Q: The target is the bacterial Holliday junction resolvase RecU, and the binder is a 64-residue minibinder. How does the starting design sit on it?

Target sequence: MQGIPVCFDAKECNTDTFPLQNIHEHQVKFMEDFEKQGGIAFFLVSFTARDEFYYLRLAELLKFWNRAKEGGRKSFRREELDPSFFLSVERGVLVPYLTGLQRDLDMRD

Starting binder: QEDPKYFVFNLDDGFKILYNGSKKEAKEFVKALKDAFESNKSEYSPEEIKVEEKFFKEMEKALQ

A: Every structure and binding outcome here is computed rather than measured. The binder's second strand pairs with a target strand, K16 and L18 making backbone hydrogen bonds to the target's F8 and V6. Binder residues F15, I17, F29, L33, F55 and M59 gather around the target's helical F30 and F34. At the polar rim, the binder's E48 forms a salt bridge with the target's K29.

Q: What does A36L, in the binder's first helix, do?

A: The modelled interface improves. Alanine only grazes the target's Q37, whereas leucine lies against D33, K36 and Q37, probably covering the carbon portions of these polar side chains. The binder's F15 also gains a backbone hydrogen bond to the target's D9, though its D13 loses a bond to the target's H26. This mutant becomes the baseline.

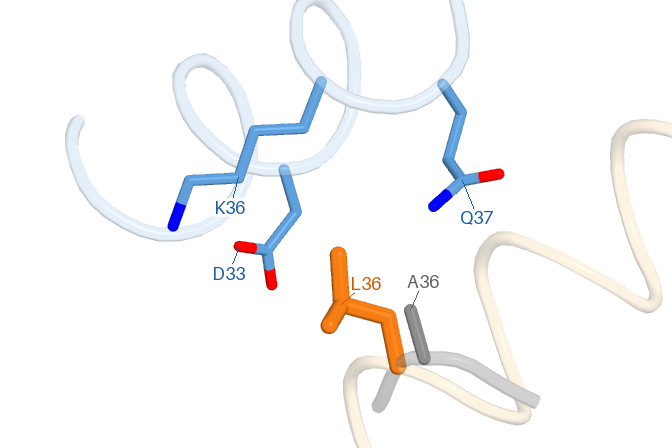
A36L beside the target's D33, K36 and Q37, with the old side chain gray, the new one orange and target residues blue. Each close-up shows one of several predicted models, with close polar atoms joined by dashes; the text follows the consensus of the predictions, so the two can differ.

Q: And A32K, one turn earlier?

A: Computed binding goes down. Lysine makes fuller contact with the target's Q37 than alanine does, but the binder's L36 loses touch with the target's K36. The long, charged side chain may disturb its neighbour's packing.

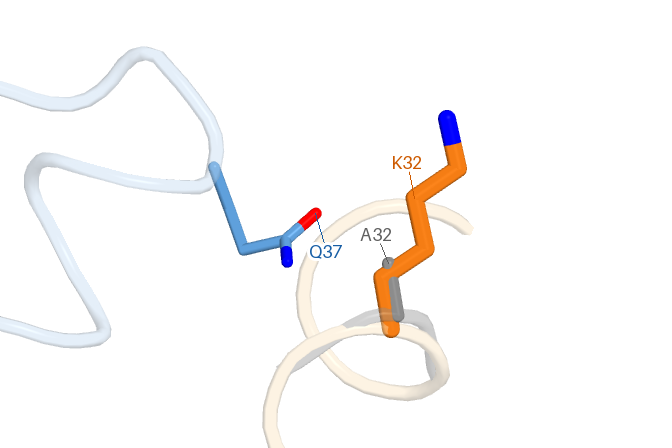
A32K with the target's Q37.

Q: How does I17Y, on the pairing strand, fare?

A: The modelled interface deteriorates. Isoleucine nestles among the target's C7, F30 and F34, while tyrosine keeps no consistent contact. The space is probably too tight for a ring with a hydroxyl.

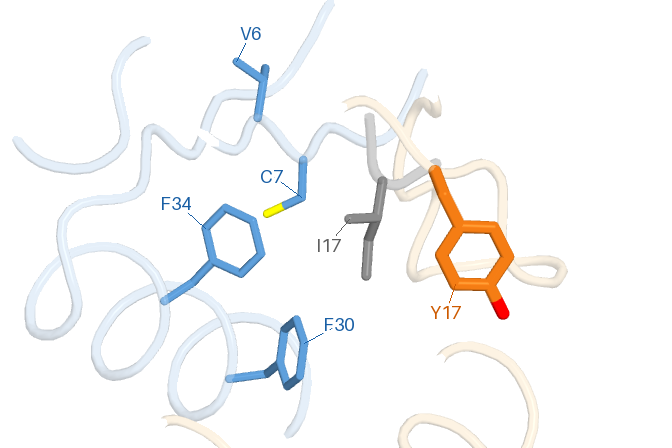
I17Y with the target's V6, C7, F30 and F34.

Q: What about F29W in the binder's first helix?

A: Computed binding goes down sharply. Phenylalanine rests against the target's P5, F34 and Q37, but with tryptophan the complex cannot be placed reliably. The larger ring may not fit, though there are no dependable contacts to confirm that.

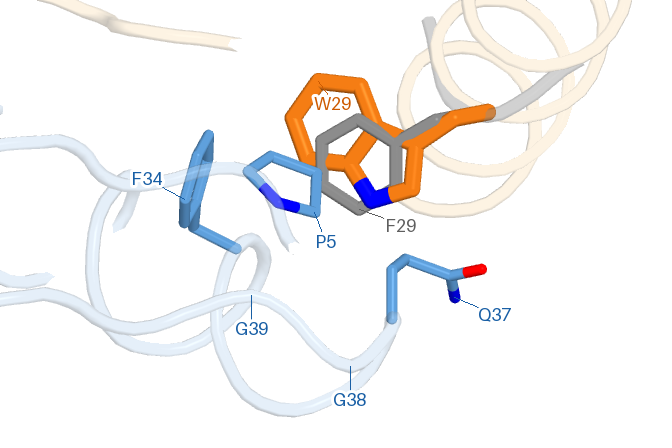
F29W with the target's P5, F34, Q37, G38 and G39.

Q: What happens with I17V?

A: Computed binding goes up, making this the baseline. Valine reaches the same target residues, C7, F30 and F34, with one carbon fewer, while the binder's Y19 leaves the target's G3 and I4. The contacts don't explain the gain, though a smaller side chain may sit more comfortably.

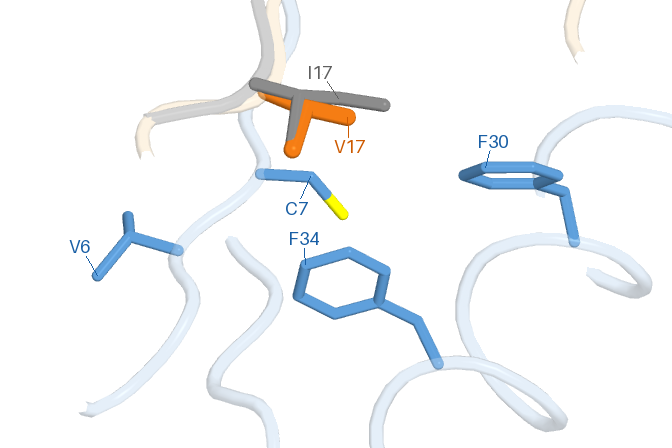
I17V with the target's V6, C7, F30 and F34.

Q: And F15T, on the same strand?

A: The modelled interface deteriorates. Phenylalanine spans the target's C7, F8, D9, F30 and M31, whereas threonine offers only a hydrogen bond to Q27. Backbone bonds from binder positions 14 and 15 to the target's A10 and D9 also disappear. A small polar group seems a poor substitute for the ring's broad coverage.

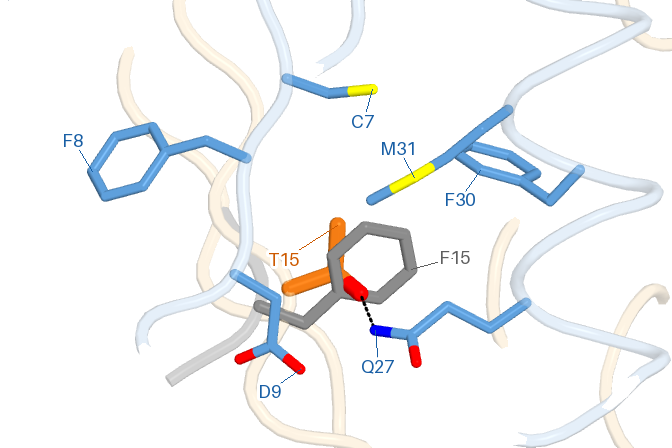
F15T with the target's C7, F8, D9, Q27, F30 and M31.

Q: What comes of K16I, next door?

A: Computed binding goes down a long way. Isoleucine keeps lysine's backbone bond and side-chain contact with the target's F8. However, the binder's G14 and F15 lose their backbone bonds to the target's A10 and D9, and its L11 comes away from the target's F30. The damage appears to lie in the surrounding strand pairing.

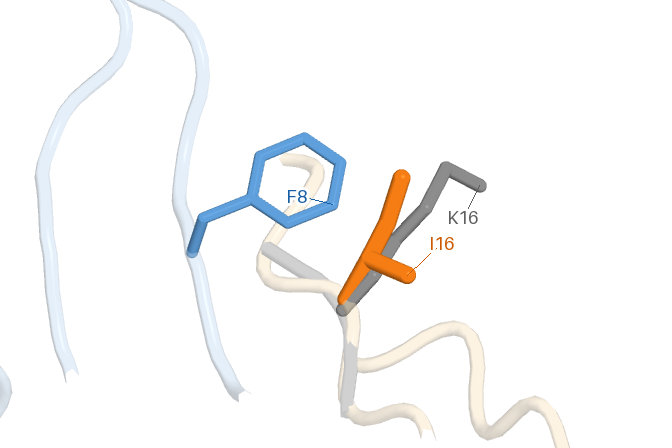
K16I with the target's F8.

Q: How about M59H in the binder's second helix?

A: The modelled interface deteriorates severely, and no trustworthy binding arrangement emerges. Methionine lies against the target's F30, and a stiffer, more polar histidine is plausibly ill suited to that oily cluster.

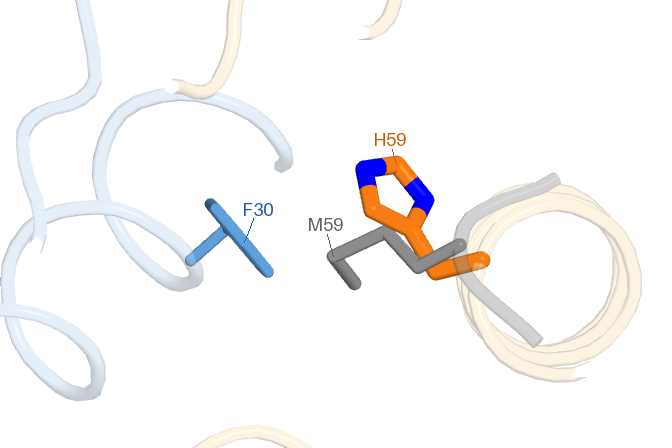
M59H with the target's F30.

Q: What does V17A do?

A: Computed binding stays about level, so valine remains. Alanine still touches the target's C7 and F34 but no longer reaches F30, while the binder's Y19 regains the target's G3. This position seems to tolerate a small side chain better than a bulky one.

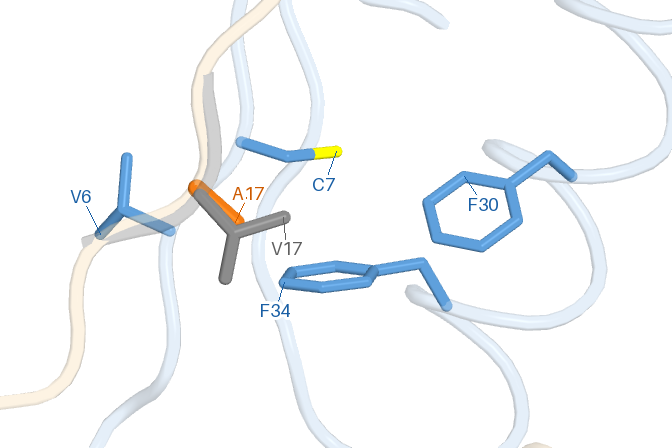
V17A with the target's V6, C7, F30 and F34.

Q: And F15L?

A: Computed binding goes down. Leucine keeps the target's F8, D9 and F30 but gives up C7, M31 and the backbone bond to D9. The binder's L11 contact and G14 backbone bond go too, although its D13 gains a hydrogen bond to the target's Q27. Being hydrophobic is apparently not enough without the ring's shape.

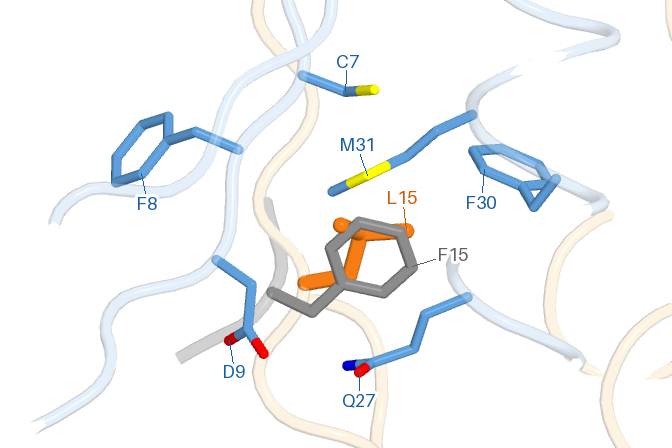
F15L with the target's C7, F8, D9, Q27, F30 and M31.

Q: How does Y19M+A32G+N40R turn out?

A: The modelled interface improves, and all three changes enter the baseline. In the first helix, asparagine 40 has no lasting target contact, but arginine lies along the target's K29 and forms salt bridges with E32 and D33, despite the like charge of K36 nearby. On the strand, methionine 19 touches the target's P5 more lightly than tyrosine, and glycine 32, like alanine, only brushes the target's Q37. The binder's F29 and E52 gain hydrogen bonds to the target's Q37 and H26. The salt bridges are an appealing explanation, but no change is tested alone.

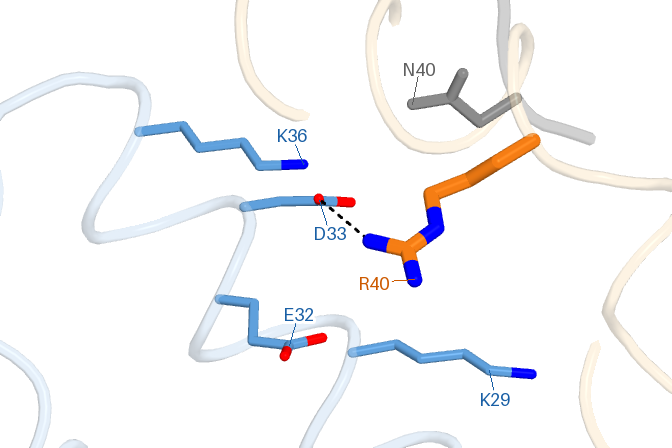
N40R with the target's K29, E32, D33 and K36.

Q: What about A26K, early in the binder's first helix?

A: Computed binding goes down. Neither alanine nor lysine holds a contact with the target, but the binder's F29 loses its backbone bond to the target's Q37. Any effect is presumably indirect, perhaps through how the helix sits.

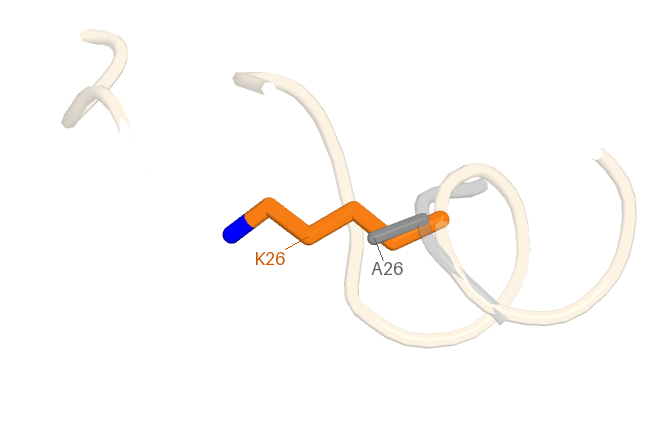
A26K, with no target residue close enough to be drawn.

Q: And L11I, on the binder's first strand?

A: The modelled interface deteriorates. Leucine reaches the target's F30, and isoleucine does not do so consistently. The two are the same size, so branching nearer the backbone probably costs the necessary reach.

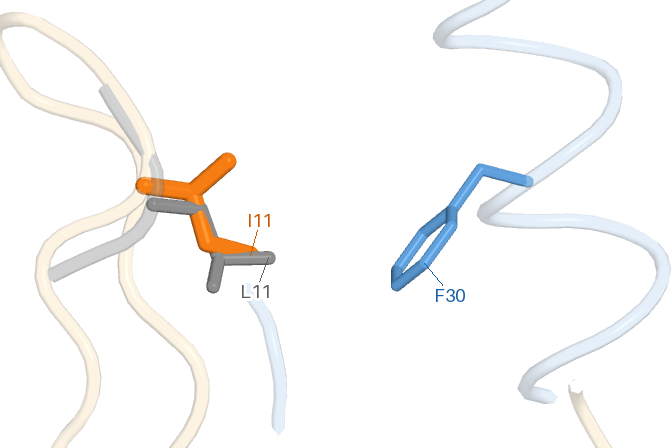
L11I with the target's F30.

Q: What happens with G14A+R40N+E52K?

A: Computed binding goes down steeply, and the binder's placement becomes uncertain. In the baseline, the loop residue G14 bonds to the backbone of the target's A10, R40 pairs with the target's E32 and D33, and E52 hydrogen-bonds to the target's H26. Restricting the loop, removing the salt bridges or reversing a charge could each hurt, and their effects cannot be separated.

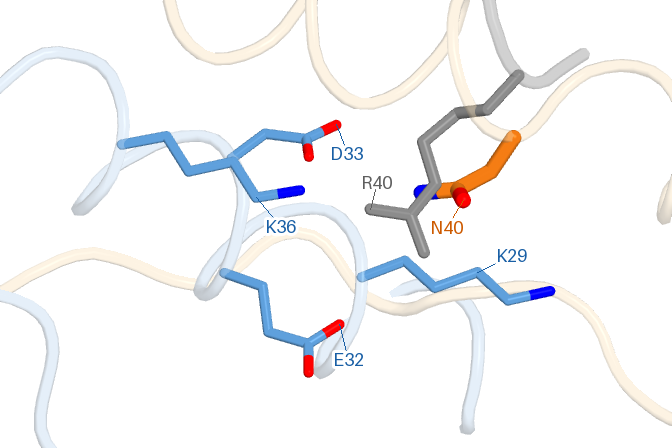
R40N with the target's K29, E32, D33 and K36, the mutant laid onto the earlier design's pose.

Q: How does K16V fare?

A: The modelled interface is essentially unchanged, and lysine stays. Valine preserves the backbone bond and contact with the target's F8, although the binder's L18 loses touch with that ring. Neither lost charge nor branching alone therefore explains the isoleucine result. Here the neighbouring backbone bonds survive, which may be the difference, though the baseline also differs.

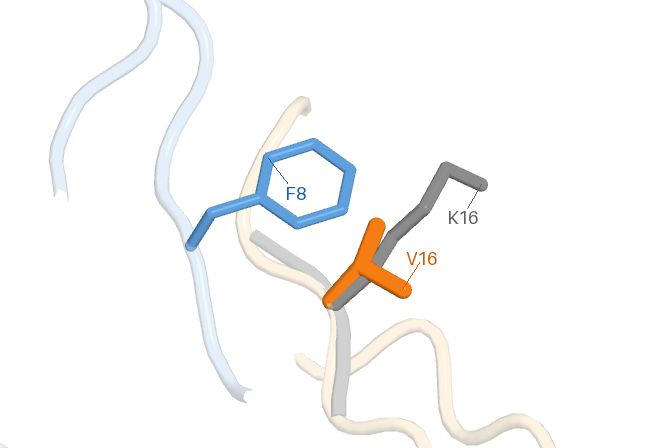
K16V with the target's F8.

Q: And F15Y?

A: Computed binding goes down. Tyrosine hydrogen-bonds to the backbone of the target's Q27 and keeps D9 and F30, but loses C7, F8 and M31. The binder's L11 and V17 leave the target's F30, and the backbone bonds to the target's D9 and A10 vanish. Accommodating the hydroxyl probably shifts the ring and its neighbours.

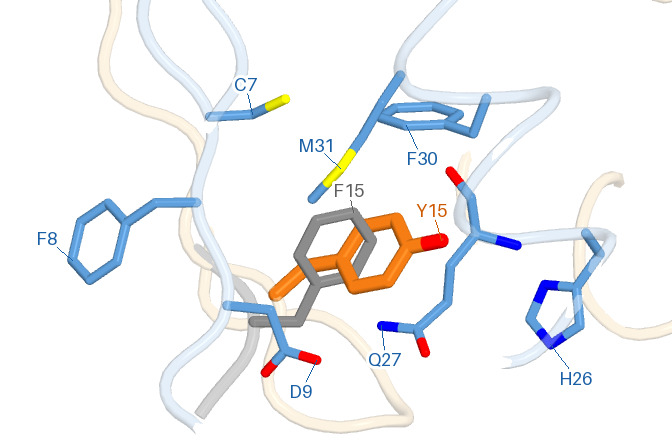
F15Y with the target's C7, F8, D9, H26, Q27, F30 and M31.

Q: What does F15M+N20F+L36R give?

A: The modelled interface deteriorates. Of phenylalanine's target partners, methionine 15 retains only F30 and M31. Phenylalanine 20 meets the target's G3 more fully than asparagine, and arginine 36 adds hydrogen bonds to the target's Q37 and K36 backbone. Meanwhile the binder's L11 contact and the backbone bonds from G14 and F29 are lost. The pattern resembles other changes at position 15, but blame cannot be assigned to it alone.

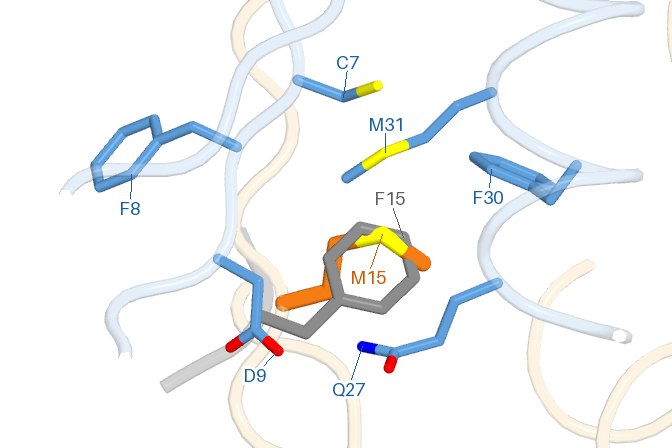
F15M with the target's C7, F8, D9, Q27, F30 and M31.

Q: How about V51S in the binder's second helix?

A: Computed binding holds roughly steady, and valine is kept. Serine still touches the target's H26, though the binder's E52 loses its hydrogen bond there and its E48 comes near the like-charged target E25. This rim position seems not to require a hydrophobic side chain.

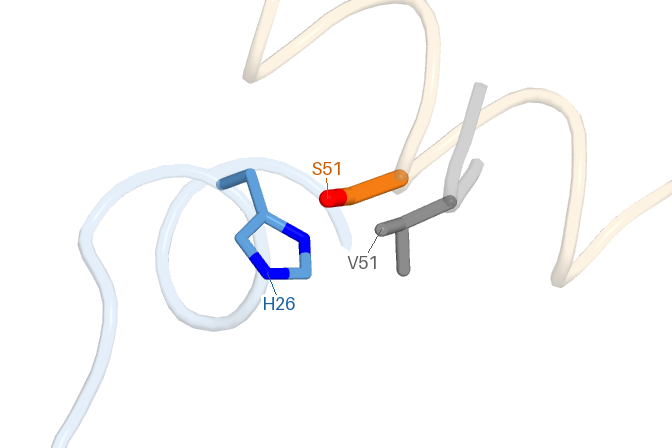
V51S with the target's H26.

Q: And F29E+E43D+E52V?

A: The modelled interface deteriorates greatly. Glutamate 29 hydrogen-bonds to the target's Q37 and still touches P5, but loses phenylalanine's contact with F34. Aspartate 43 keeps the backbone bond to the target's K29, while valine 52 only skims H26 and F30, without glutamate's hydrogen bond. The binder's L11 and L33 also leave the target's F30. A charge beside the hydrophobic patch is a plausible cause, though the changes are not tested separately.

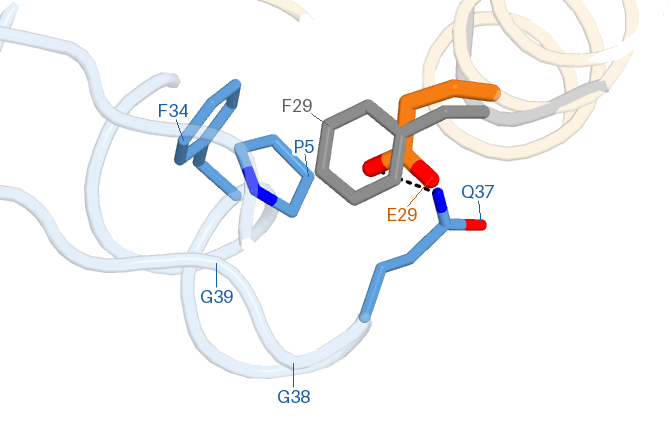
F29E with the target's P5, F34, Q37, G38 and G39.

Q: Which design is best overall?

A: The one carrying I17V+Y19M+A32G+A36L+N40R. Its computed binding is far above that of the start, and its interface is predicted with confidence.

Final binder: QEDPKYFVFNLDDGFKVLMNGSKKEAKEFVKGLKDLFESRKSEYSPEEIKVEEKFFKEMEKALQ

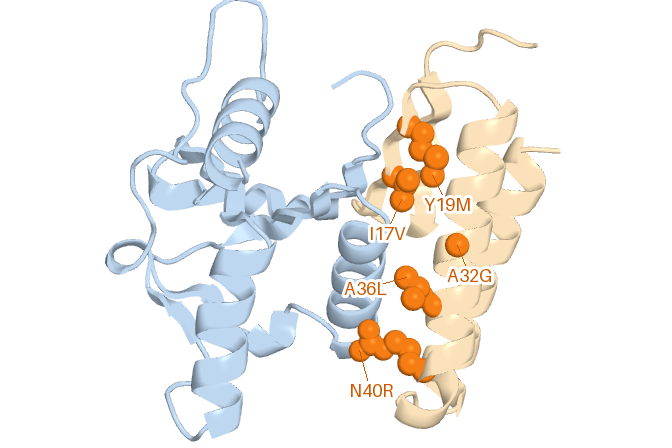
The whole final complex, with the target pale blue, the binder pale orange and the side chains that differ from the start as orange spheres.

Q: What does this target want from a binder?

A: The predictions favor a paired strand beside a closely fitted hydrophobic cluster. Binder positions 14, 15, 16 and 18 supply backbone bonds to the target's A10, D9, F8 and V6. Around the target's F30 and F34, the preferred binder residues are phenylalanine at 15 and 29, leucine at 11, methionine at 59 and a small nonpolar residue such as valine at 17. The binder's L33 and F55 complete the cluster, though neither is varied.

At the rim, the predictions favor leucine over alanine at binder position 36. The best design also has R40 facing the target's E32 and D33, and E52 bonding to its H26, although their individual contributions are unresolved. Binder position 51 tolerates serine, and 16 tolerates valine but fares badly with isoleucine.

The changes to avoid are larger rings at binder positions 17 and 29, polar groups in the cluster, lysine at 26 or 32, and anything that loosens the strand pairing. In these models, a new hydrogen bond does not make up for lost hydrophobic fit.